User: The target is an HD/PDEase domain-containing protein from Weaselvirus, possibly just one domain of it.

Target sequence: MFNTFTKCLELAVLAHKGQIDKIGIDYINHPIAVASKTMERTNKEEVHIAAILHDVVEDTVFSIEVLRQLGVPEYSLEIIKLLTKTKGEPNIEYYRRIREHEDAKLVKIADIEHNTSKWRIDLLDDPELKERLLGKYSYAMKALNFEVE

Starting design, an 89-residue minibinder: NKKEELVKKLIEVSRELAEKIKSGEIKSSSEAIREFAKMLSKELDEGSEDYQSILALFKIFLFLVINRGMDLEEALEVFDRYFKHVLKV

Here is the predicted structure of the unmutated complex.
């Protein structure tokens, strides 16, 4: 039964096994960092569970329904679903629905903060990729706080 | 080997710091995090991915034990595995 943070951390490690991020490190370190940052802002375990699992549906074979069958709390699944961009969804609509959900917004802000950490950005050696990612995350942070065009 | 000894040290310091918070010798989780970071900087480069990942794991460990009331020995058992995972032990 995957209804506690420590069980969901174990699940995330399993689901992300063998995945590598854009700077060539073990992908699981990203969800770990996002969960750590989220814990600084809220005490809600279901939000921490959403943070550690936030990319599982997008980046692995695990679906929302499989996570539900494993016992992941429904509120955590609600947040994960909000954070999972659907095919063809405009960025403005994606960030709007996250902005309107306080707990999903906390997780998304933590996600962006980890992705824009100076030590990670400095490891990127492609200047065009670096500029594109920084622009993307700058837009995302603005869109999470304000209505954008 | 060197990385196995580091994991043992991470567990020893994690236990010590959690116990000091519970006893009141350390007044806050922020103080414990600073102490852990000082110890860690002697073992790993502060700019490295390993340093940042281990520090994030310690913050989670401390939150679970102090703020969520997870049993200390249970938490140490769990985080021994994740420290080993990050350090590829």

How does the binder sit?

Advisor: All structures and binding effects here are computed, not measured. The binder rests mainly on helix 3. Its I60 lies among target F5, I32, S36 and M39, flanked by its L57, F63 and L64. At one end, binder E49 and Q52 touch target W119; at the other, binder R68 pairs with target E45. From helix 4, binder Y82 covers target L9 and V13.

User: What does I60→M/F63→Y do?

Advisor: This design is expected to be a much weaker binder, with no reliable pose. Binder I60 filled a largely nonpolar patch, and F63 lay against target M39, N43 and H48. A longer, flexible methionine or an added hydroxyl could spoil that fit.

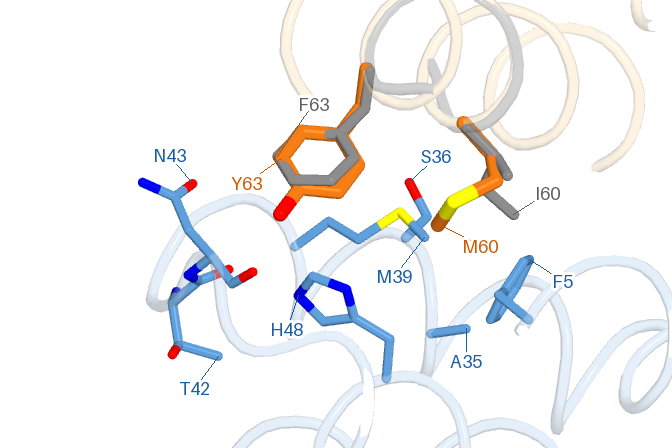
I60→M/F63→Y laid onto the earlier pose near target M39 and H48, with old side chains gray, new ones orange and target residues blue. Only one of the repeated predictions is pictured each time, with dashes for its possible hydrogen bonds; the description keeps to bonds found in a majority of the models.

User: And I60→M/R68→K/Y82→K?

Advisor: The set is predicted to be strongly deleterious, leaving no convincing placement. Besides altering binder I60, it removes the arginine that engaged target E45 and H48 and the ring that covered target L9 and V13. Any of these could contribute.

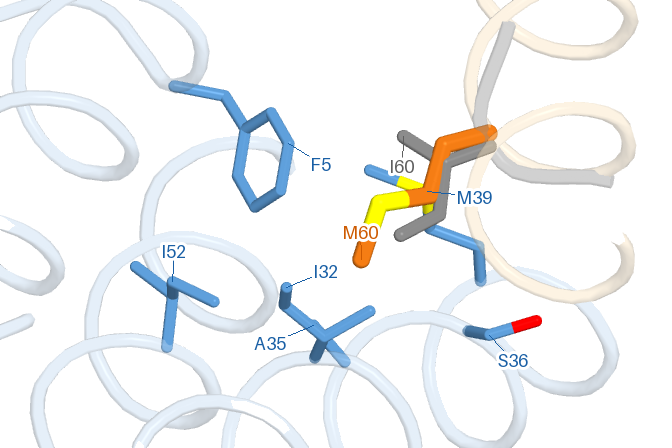
I60→M beside target F5, I32, S36 and M39.

User: What about I60→F/F63→A/L64→I?

Advisor: Expect a far weaker binder, in a different pose. Binder F60 moves to target L9, E10 and V13, I64 touches target I32 instead of F5, and A63 has no lasting contact. The side chains remain nonpolar, so shape probably matters too.

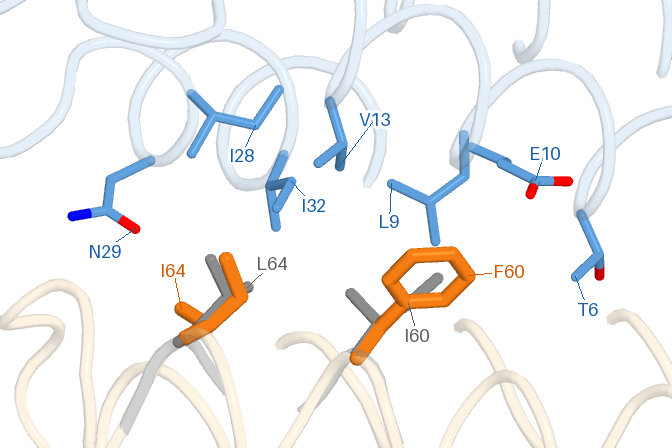
I60→F and L64→I near target L9, V13 and I32, with the old binder laid onto the new pose.

User: How does E43→Y/E46→K/R68→D fare?

Advisor: It is predicted to be highly deleterious, and docking becomes uncertain. Binder E43 and E46 had no steady hold on the target. Aspartate at 68 would put a negative charge near target E45, a plausible but unisolated cause.

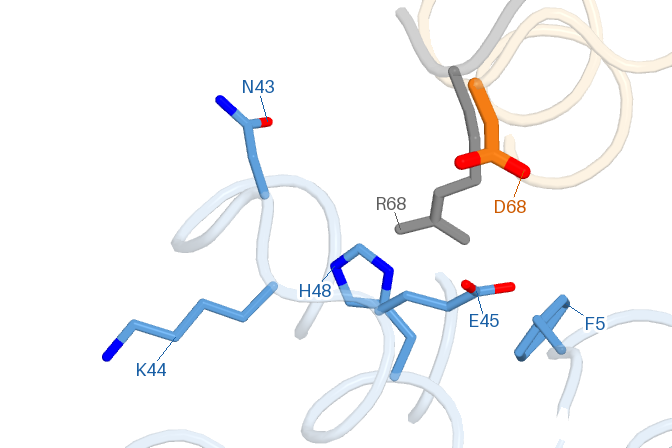
R68→D near target E45 and H48.

User: What happens with R68→H alone?

Advisor: A much weaker binder is expected, with no dependable pose. Arginine formed a salt bridge with target E45 and a hydrogen bond with target H48. Histidine, shorter and mostly uncharged, probably cannot do both.

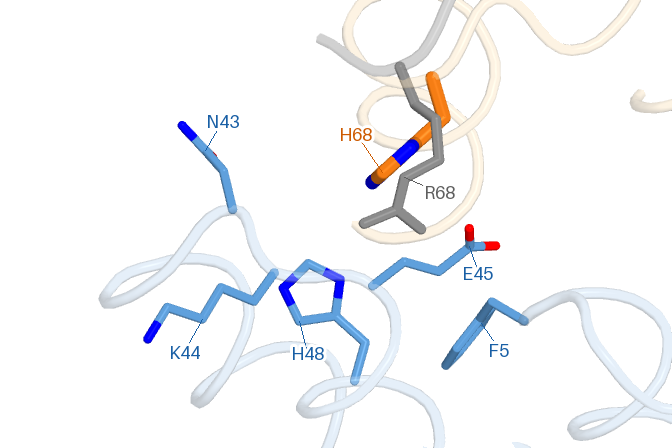
R68→H facing target E45 and H48.

User: And F79→L?

Advisor: This substitution is predicted to be beneficial, and the design becomes the current lead. Neither side chain at this helix 4 position steadily touches the target, and binder Y82 loses its hydrogen bond to the backbone of target E10. The contacts do not explain the gain.

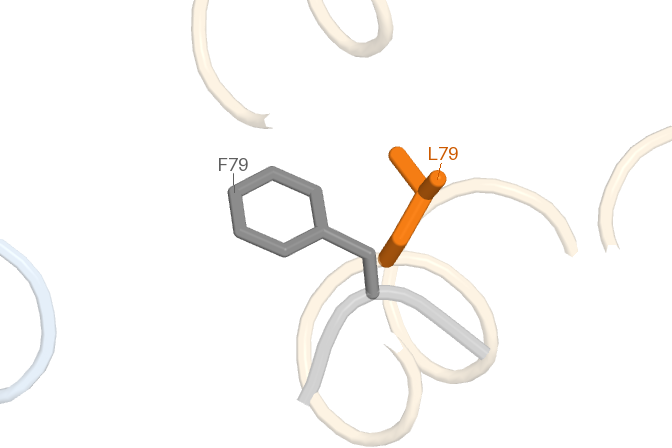
F79→L, with no target residue close enough to draw.

User: What does S53→K/K59→E do to that lead?

Advisor: The pair is predicted to be severely deleterious, with no trustworthy pose. Binder S53 only grazed target N29, where lysine may be too bulky. Binder K59 formed a salt bridge with target E40, which glutamate could repel.

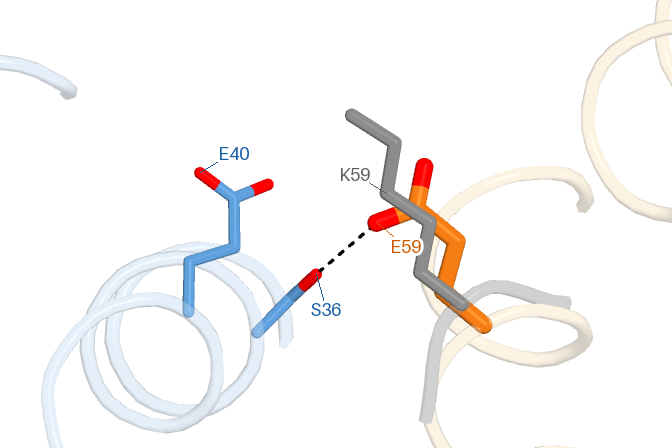
K59→E near target S36 and E40.

User: How about Y82→E?

Advisor: It is expected to be a weaker binder. Glutamate keeps contact with target L9 but loses V13, and a charge likely suits this nonpolar patch poorly. Elsewhere, binder V78 reaches target T6, but binder K59 loses target E40. Binder E49 leaves target W119 and hydrogen-bonds to the backbone of target D26, close to that residue's like charge.

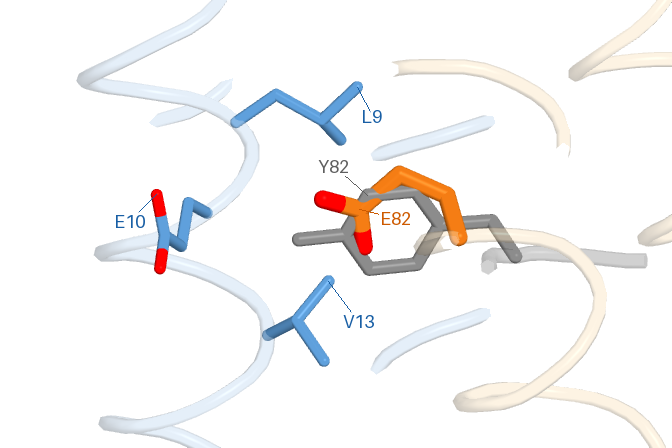
Y82→E beside target L9, E10 and V13.

User: What comes of A56→P/I60→Y/F63→Y?

Advisor: The prediction is strongly deleterious, without a settled binding position. Binder A56 lightly touched target I32, A33 and S36, and proline there could kink helix 3. The tyrosines also add bulk and polarity next to target M39.

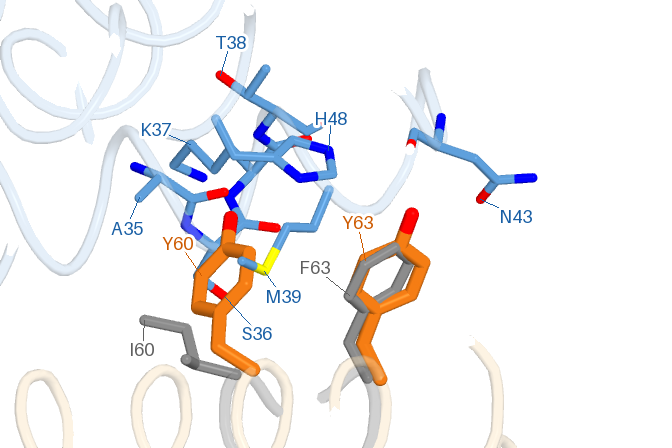
I60→Y and F63→Y laid onto the earlier pose near target S36, M39 and H48.

User: And L57→Q/I60→K/Y82→K?

Advisor: This should be a far weaker binder, as no reliable complex is predicted. Binder L57 and I60 both pressed against target I32, while Y82 covered target L9 and V13. Polar or charged replacements would probably be costly to bury.

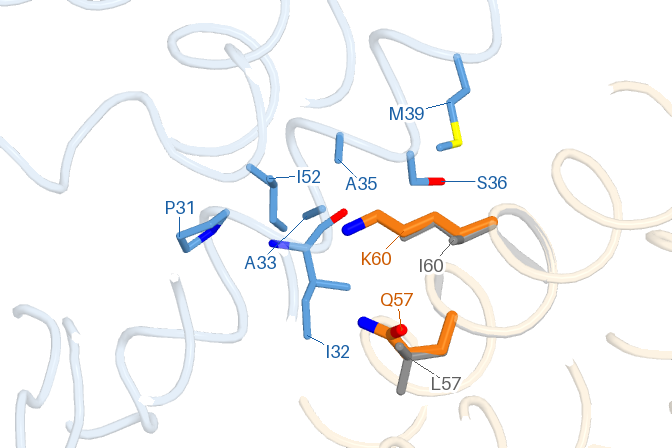
I60→K and L57→Q laid onto the earlier pose near target I32, S36 and M39.

User: What is the effect of R68→N?

Advisor: On its own it is predicted to be highly deleterious, leaving the pose undefined. Asparagine can hydrogen-bond, but it lacks the reach and positive charge with which arginine engaged target E45 and H48. Polarity alone appears insufficient.

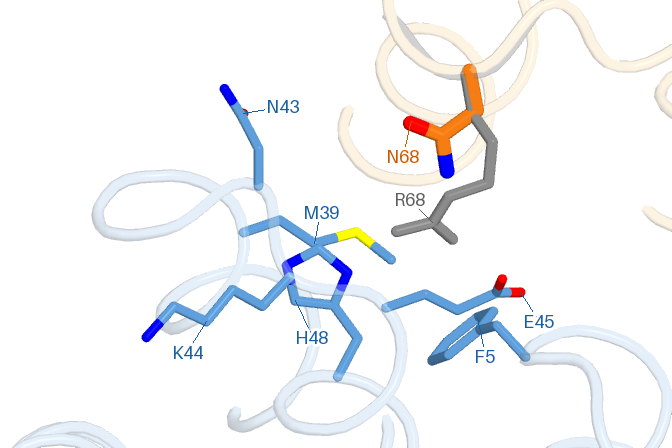
R68→N laid onto the earlier pose near target E45 and H48.

User: What about E49→T/Y82→M?

Advisor: This design is expected to be a stronger binder and becomes the current lead, keeping L79. Binder T49 still touches target I25 and W119, and M82 still covers target L9 and V13. Binder V78 gains target T6, H85 gains target V13, and R81 forms a salt bridge with target E10, while K59 loses its bridge to target E40. Shedding a charge at 49 or seating helix 4 more closely may help, but neither substitution is isolated.

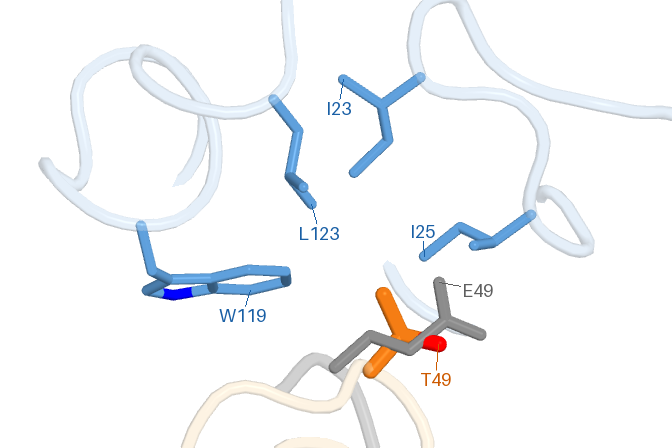
E49→T beside target I25 and W119.

User: How does S53→Q/I60→R/F63→I compare?

Advisor: A much weaker binder is expected, with no credible pose. In the current lead, S53 hydrogen-bonds to target N29, and glutamine may be too long for that. Arginine at 60 brings charge to the patch around target F5 and I32, while isoleucine removes the ring beside target H48.

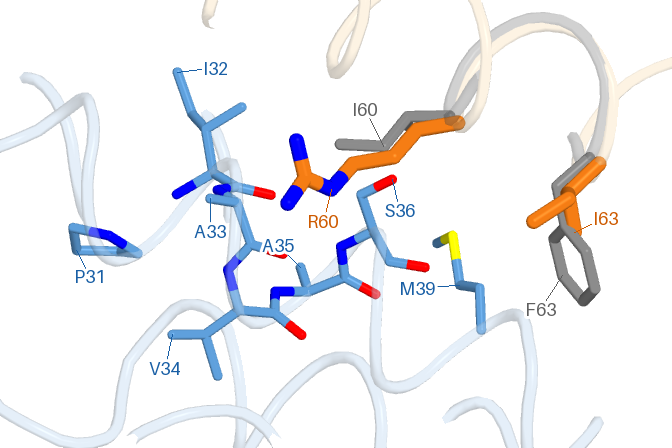
I60→R and F63→I laid onto the earlier pose near target I32, S36 and M39.

User: And L57→V/R68→H?

Advisor: Together they are predicted to be strongly deleterious, and the binder has no clear placement. Valine shortens the side chain that met target I32. However, R68→H alone had a similar effect earlier, so losing arginine's bonds to target E45 and H48 may be explanation enough.

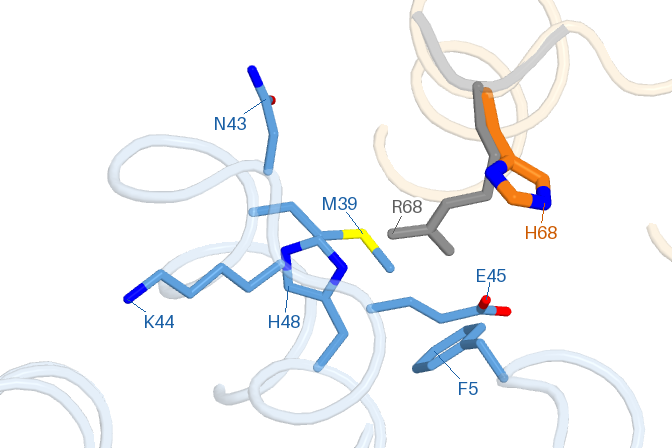
R68→H near target N43, E45 and H48.

User: What does D50→A do?

Advisor: It is predicted to be roughly neutral, so the current lead stays unchanged. Neither side chain at this helix 3 position makes lasting target contact, which fits the indifference.

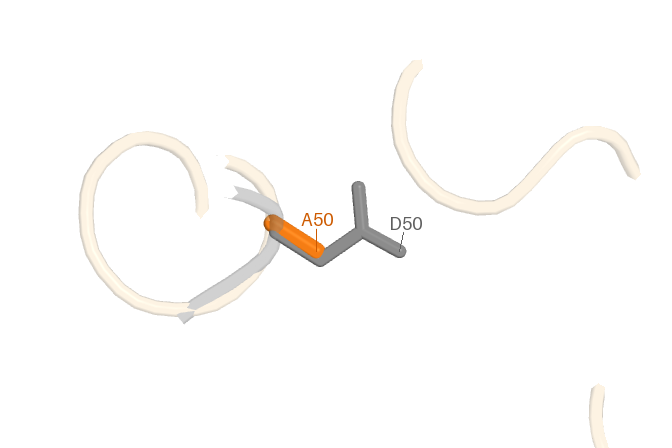
D50→A, with no target residue near enough to show.

User: And S48→T/T49→A/H85→V?

Advisor: The combination is expected to give a stronger binder and becomes the current lead. In the loop before helix 3, binder T48 brushes target W119, which serine did not steadily touch. Binder A49 keeps target I25 and W119, and V85 keeps target V13. More nonpolar side chains may suit these partners, though no single substitution can be credited.

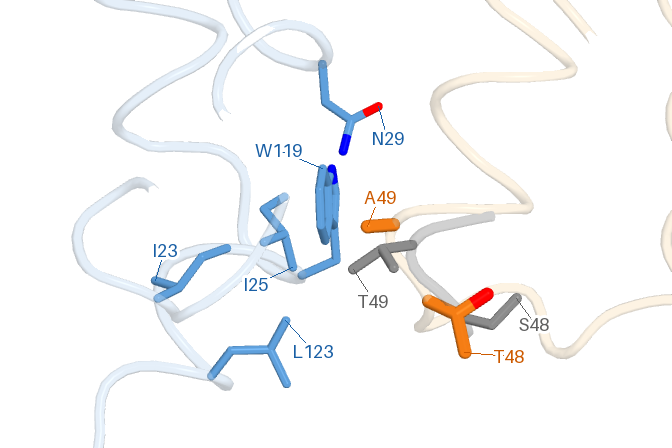
T49→A and S48→T near target I25 and W119.

User: Which design is best overall?

Advisor: That one, carrying S48→T/E49→A/F79→L/Y82→M/H85→V relative to the start. It is expected to be a much stronger binder than the starting design, and its interface is modelled with confidence.

Final sequence: NKKEELVKKLIEVSRELAEKIKSGEIKSSSEAIREFAKMLSKELDEGTADYQSILALFKIFLFLVINRGMDLEEALEVLDRMFKVVLKV

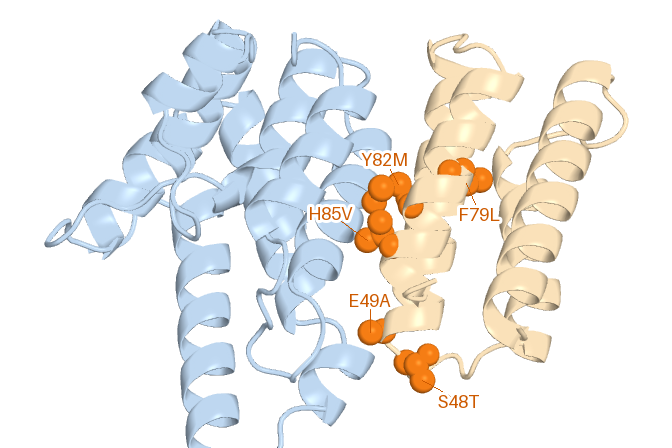
The whole final complex, with the target pale blue, the binder pale orange and side chains that differ from the start as orange spheres.

User: What does this target want from a binder?

Advisor: The predictions favor a nonpolar helix 3 face, with binder L57, I60, F63 and L64 against target F5, I32 and M39. Every design altering I60 fares far worse, though always alongside other substitutions. The clearest single requirement is arginine at binder position 68, reaching target E45 and H48.

Around that core, they favor a small, uncharged residue at binder position 49 against target I25 and W119, and binder M82 and V85 over target L9 and V13. Polar contacts in the best design join binder S53, R81 and K88 to target N29, E10 and D26, respectively. Leucine is preferred to phenylalanine at binder position 79, for reasons the contacts leave open.

They argue against shorter or uncharged replacements for binder R68 and against glutamate at 82. With less certainty, they also disfavor extra bulk or charge at 60 and proline within the binding helix.